The target was a bacterial DUF5615 family PIN-like protein.

Target sequence: MKLLLDENLSFRLAKSLQTDYPGSCHVKDVNLLETDDMLVWQWAQRNGFSILTQDADFEQLARLRGQPPKVIHL

Starting minibinder sequence: QNFKFTGNPEEDREIRDAFMLFEIGRKLALALRRILREEPSAEARANFRAALRVMRRYSGVIRAFAERTGHREVLRTYRRYARQYRALQ

Predicted structure:
Amino acid sequence: MKLLLDENLSFRLAKSLQTDYPGSCHVKDVNLLETDDMLVWQWAQRNGFSILTQDADFEQLARLRGQPPKVIHL
Amino acid sequence: QNFKFTGNPEEDREIRDAFMLFEIGRKLALALRRILREEPSAEARANFRAALRVMRRYSGVIRAFAERTGHREVLRTYRRYARQYRALQ
């Protein structure tokens, strides 16, 4: 499982998660800073990421779309 | 959340990160346990075990910080996190 951390989470956390979830990164690492949540969601789907977020907007997208990516709301 | 720390910015950042990483591991473990109940798979089991490793690793960091600093709030957090980890094993 690969985790994509949203911009509200520290970049350091993505680095720390690499040990147990290889391939995990922050939206900064993939040039998705200041990107519309729908586009981030679609990018995560295409690239096989699960989204790790503190933002209810991604959870709402998961409800409406009902498909991968998984959204882990903190 | 509003834990009182050492006042050293680097140490305080380290302990805040450890709290967040434990919570990330816990949320992942809970989500994957639900998946395992409905659709068991080797991949989901491996991801669940990885979540438990995250919880254990950062529970250890929190414990070491509490022992080193004598910070009672951090020790209380460690004890709560240790219980949550045991409940998932």

All structures and binding outcomes were predictions, obtained by scoring modelled interfaces rather than by measurement.

The first round combined I35V, A50V and R53E, and scored below the starting design, which remained the incumbent. Binder I35 had rested against target K70, A50 against target D20 and Y21, and R53 had formed a salt bridge with D20. The variant could not be placed reliably on the target. Glutamate facing D20 may have turned attraction into repulsion, although the three effects were inseparable.

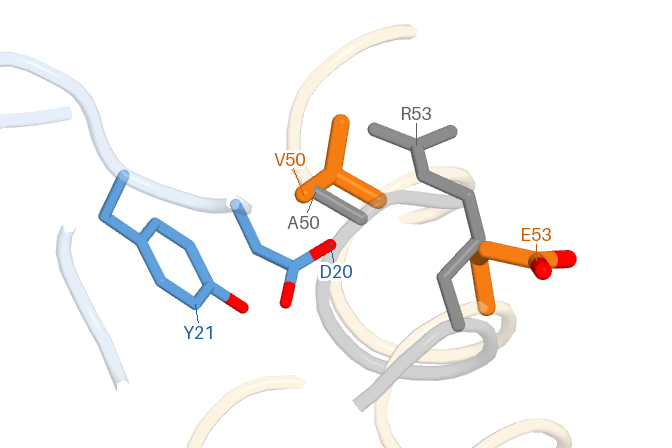
A50V and R53E beside target D20 and Y21, with old side chains in gray, new ones in orange and target residues in blue. Only one of the repeated predictions is pictured each time, with dashes for its possible hydrogen bonds; the description keeps to bonds found in a majority of the models.

A50Y alone was predicted to be severely damaging. The alanine, on the binder's second helix, had lain against target D20 and Y21, whereas tyrosine gave no dependable complex. Its ring probably needed more room than this close approach allowed.

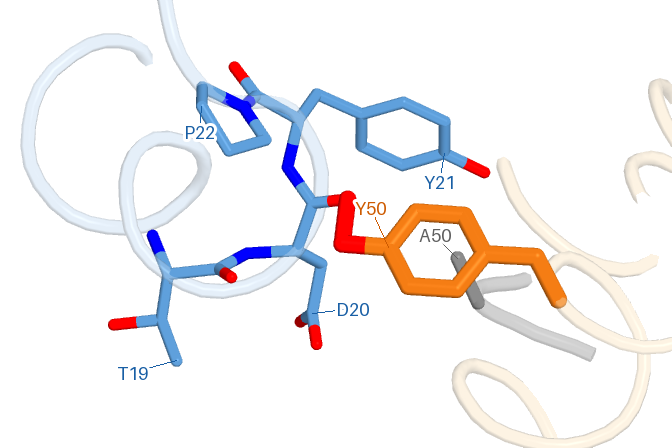
A50Y with target T19, D20, Y21 and P22.

One position along, A51W also scored far below the incumbent. Binder A51 had made a backbone hydrogen bond with target Y21, and no binding mode was clear after the replacement. Tryptophan retains the same backbone groups, so its bulk was the likelier problem.

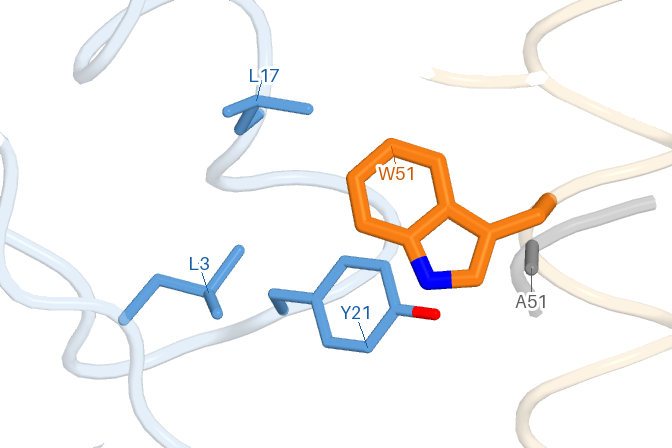
A51W near target L3, L17 and Y21.

R57Y was predicted to be damaging. The binder's arginine had paired with target D20, and the tyrosine variant's placement was uncertain. A neutral ring cannot supply a salt bridge, which may explain the decline.

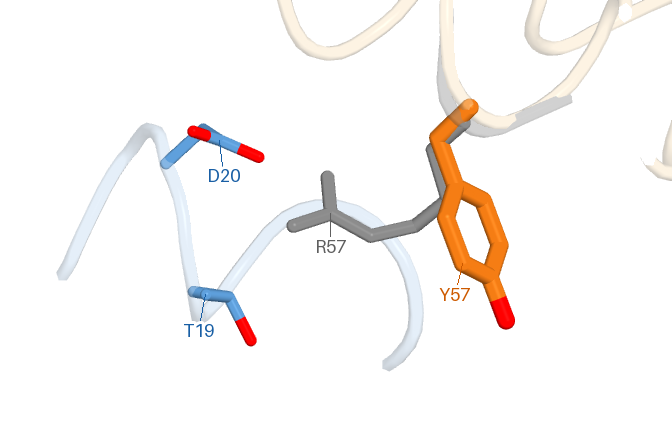
R57Y beside target T19 and D20.

The next round introduced K27W, L28W and N47L, and scored far below the incumbent. Binder K27 had touched target L74, L28 had nestled among L3, Y21 and I72, and N47 had hydrogen-bonded to the M1 backbone and, through a backbone bond, to Y21. No convincing complex emerged. Crowding by adjacent tryptophans and loss of the polar asparagine were both plausible causes.

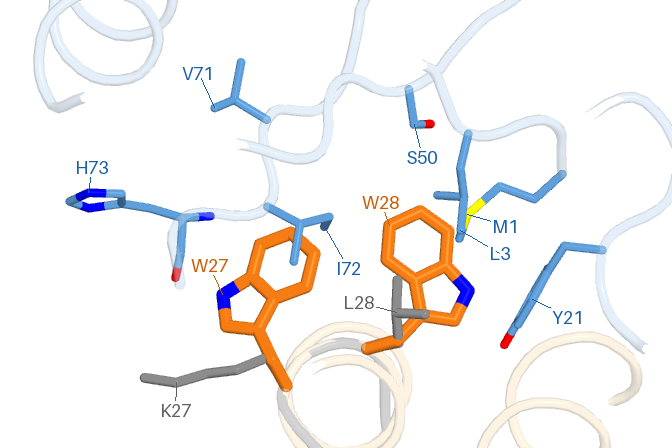
L28W and K27W laid onto the earlier design's pose, near target residues including L3, Y21 and I72.

Together, K4R, I15L and R72P were predicted to be tolerated, with essentially no change, and were not retained. These binder positions, in a loop, the first helix and the third helix respectively, had no persistent contact with the target before or after.

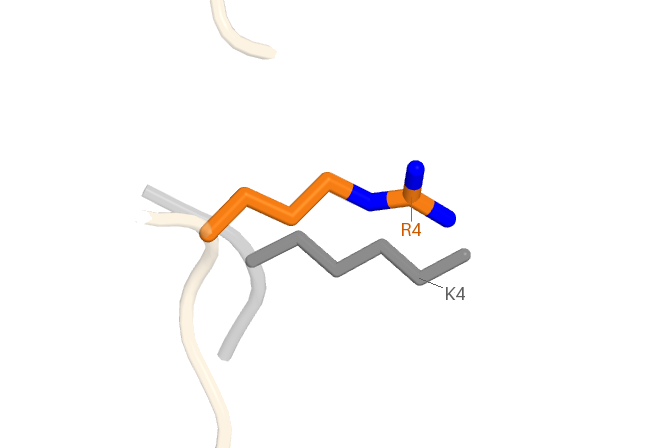
K4R, with no target residue near enough to be drawn.

K27V scored far above the starting design and became the incumbent. Both lysine and valine at this site on the first helix lay against target L74. A compact, nonpolar side chain presumably suited that leucine better than a long, flexible, charged one, even though the partner was unchanged.

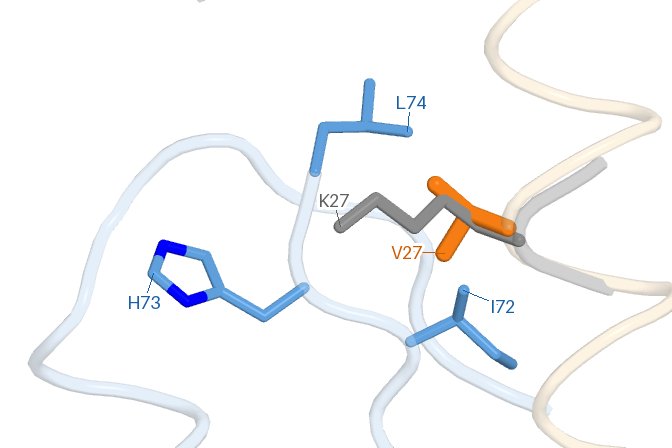
K27V beside target I72, H73 and L74.

For F65Y, the prediction was one of severe damage. Neither residue, on the binder's second helix, touched the target consistently, so the contacts offered no explanation. The added hydroxyl might have disturbed the binder's own packing.

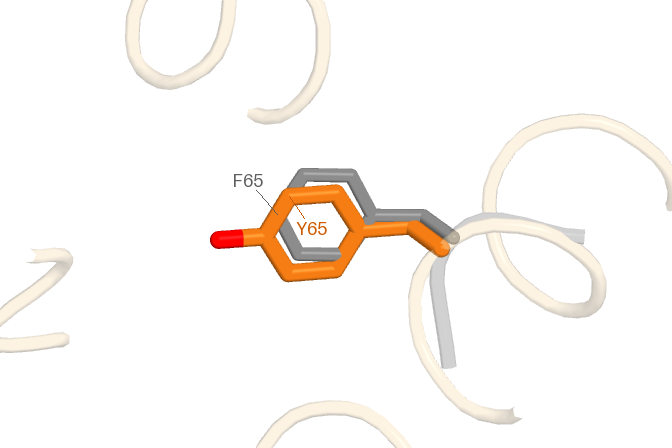
F65Y, with no target residue within drawing range.

N47D was predicted to be advantageous and joined V27 in the incumbent. In the preceding design, binder N47 had kept only its backbone hydrogen bond with target Y21. Aspartate preserved that bond, restored a hydrogen bond to the target M1 backbone and lay against M1, which binder L32 now also reached. A carboxylate is a strong hydrogen-bond acceptor and may have secured the beginning of the target chain.

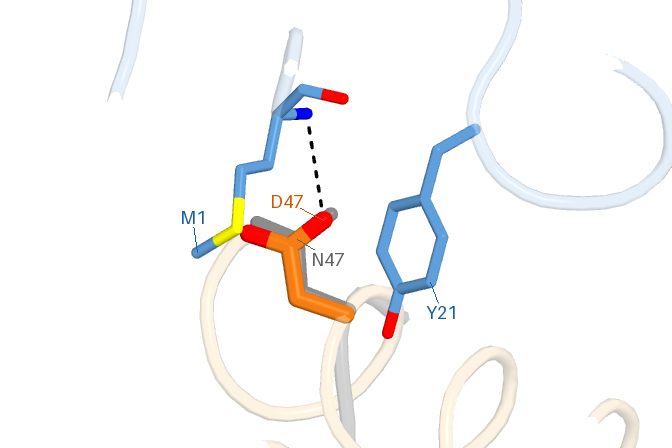
N47D with target M1 and Y21.

With L21R, the design scored below the incumbent. Binder L21 had sat against L13, S16 and L17 on the target helix. The variant bound differently in the model, with the arginine hydrogen-bonded to the backbone of target V71. A charge was apparently ill suited to the original, largely nonpolar site.

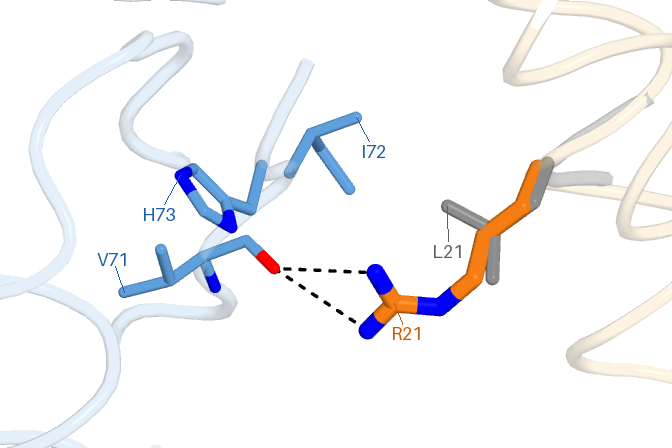
L21R near target V71, I72 and H73, with the old binder laid onto the new pose.

The combination of M20F, L21A and A50M was predicted to be highly damaging. Binder M20 and L21 had shared target L13, L21 had also covered S16 and L17, and A50 had faced D20 and Y21. The variant had no well-defined position on the target. Lost packing at 21 and added bulk at 20 or 50 could each have contributed.

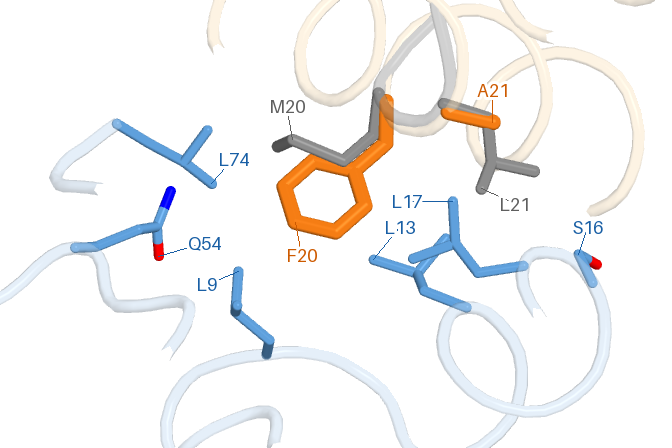
M20F and L21A laid onto the earlier design's pose, near target residues including L13, S16 and L17.

I24V scored far below the incumbent. Binder I24 had reached into a cluster of target leucines, L17, L52 and L74, and valine left the complex poorly determined. The two side chains differ by just one carbon, suggesting that this hydrophobic site had to be filled closely.

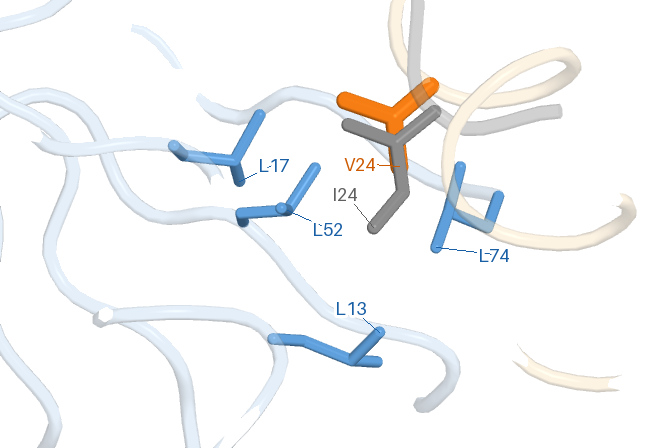
I24V among target L13, L17, L52 and L74.

A round comprising R13N, D17W and R53K was predicted to be severely damaging. Binder R13 had lain against target R12 despite their like charges, D17 had paired with R12 and touched L13, and R53 had paired with D20. The binder adopted another pose, with W17 against target M1 and K70, and neither N13 nor K53 in lasting contact. Loss of the salt bridges may have outweighed any relief from repulsion.

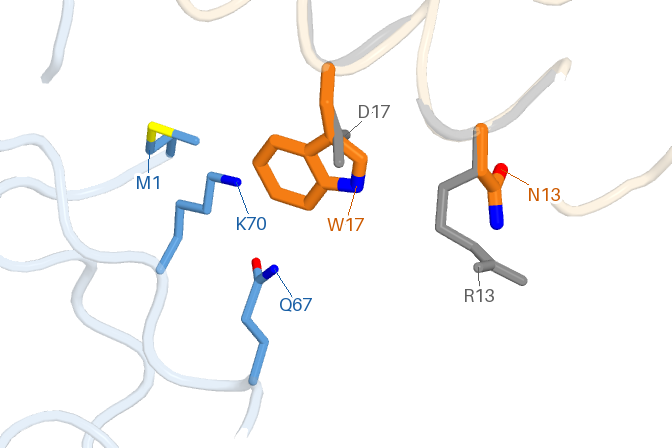
D17W and R13N with target M1, Q67 and K70, the old binder laid onto the new pose.

E14R, A31D and E38R together scored above the incumbent, and all three were carried forward. None of these first-helix positions had regularly touched the target. D31 now formed a salt bridge with target K70, while both arginines stayed out of contact. Elsewhere, binder V54 gained contact with target Y21 and I35 lost contact with K70. The new charge pair was a plausible source of the gain, but A31D was never tested alone.

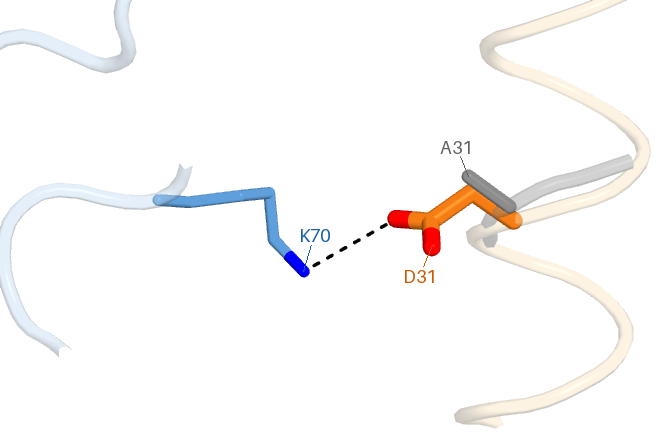
A31D beside target K70.

Replacing three second-helix residues, through V54H, R57K and Y58N, was predicted to be highly damaging. Binder V54 had lain against target L17, D20 and Y21; histidine kept L17 and hydrogen-bonded to D20, but lost Y21. K57 did not maintain the arginine's salt bridge with D20, and N58 lost the tyrosine's glancing contact with target S16. Keeping a positive charge at 57 was thus insufficient in this combination.

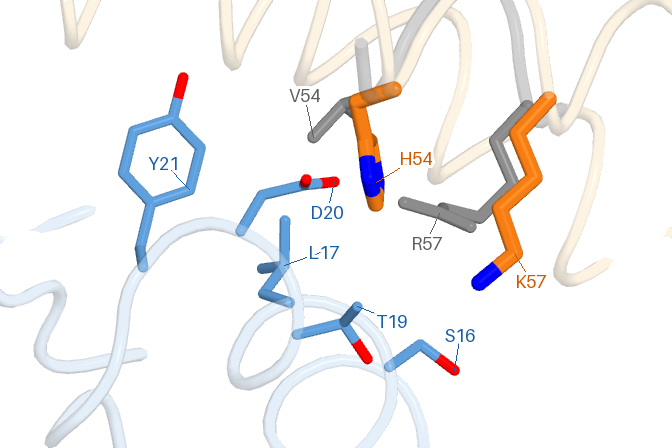
V54H and R57K near target S16, L17, T19, D20 and Y21.

V27I was predicted to be tolerated, scoring about level with the incumbent, which kept its valine. By this stage binder V27 touched target I72 as well as L74, whereas isoleucine touched only L74. Either branched, nonpolar residue seemed adequate here.

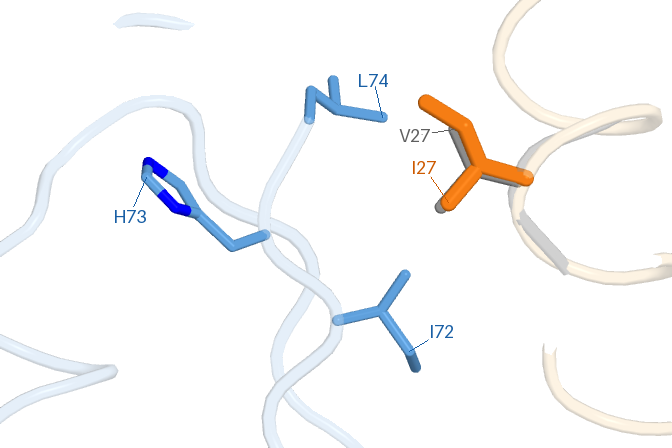
V27I beside target I72, H73 and L74.

A50H scored far below the incumbent. Like alanine, the histidine lay against target D20 and Y21, and it added a hydrogen bond to the D20 backbone. Binder D17 and Y58 gained hydrogen bonds to target S16 and D20 respectively, and L28 reached M1. However, binder D17 and L21 lost contact with target L13, and I24 with L17. The larger residue probably shifted the binder, trading hydrophobic packing for less valuable polar contacts.

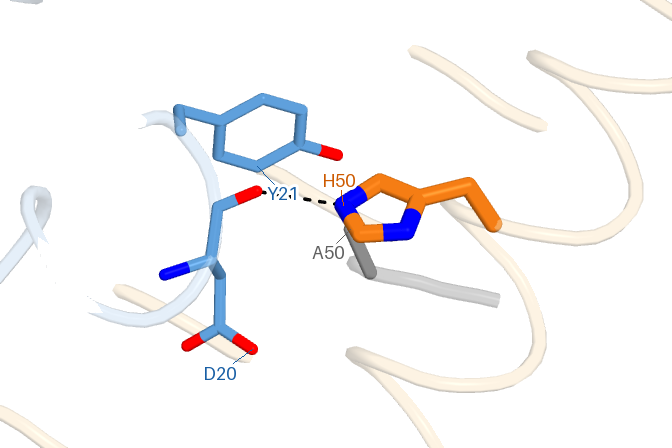
A50H with target D20 and Y21.

The best design overall carried E14R, K27V, A31D, E38R and N47D. It scored far above the starting design, and its interface was predicted with confidence.

Final sequence: QNFKFTGNPEEDRRIRDAFMLFEIGRVLALDLRRILRREPSAEARADFRAALRVMRRYSGVIRAFAERTGHREVLRTYRRYARQYRALQ

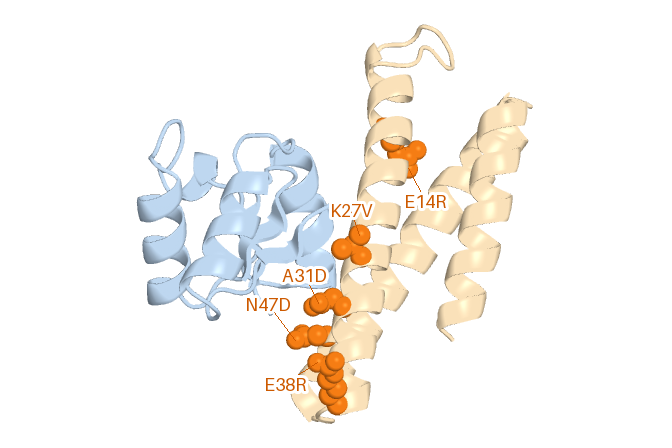
The final complex, with the target in pale blue, the binder in pale orange and side chains that differ from the start as orange spheres.

The predictions favored a binder whose first helix presented closely fitting nonpolar side chains: M20 and L21 against target L13, I24 among L17, L52 and L74, and L28 against L3, Y21 and I72. Valine or isoleucine suited position 27, beside target L74. On the second helix, they favored small residues at 50 and 51 near target Y21, with V54 extending the packing. Around this core, binder D47 engaged target M1, D17 and D31 paired with R12 and K70, and R53 and R57 with D20. Among these charged residues, single replacements supported only D47 and R57 individually.

The changes to avoid, according to the predictions, were enlarging binder position 50 or 51, shortening I24, placing arginine at 21, giving up the charge at 57 and adding a hydroxyl to F65. Extra hydrogen bonds brought no predicted benefit when they came at the expense of packing on the target's leucines.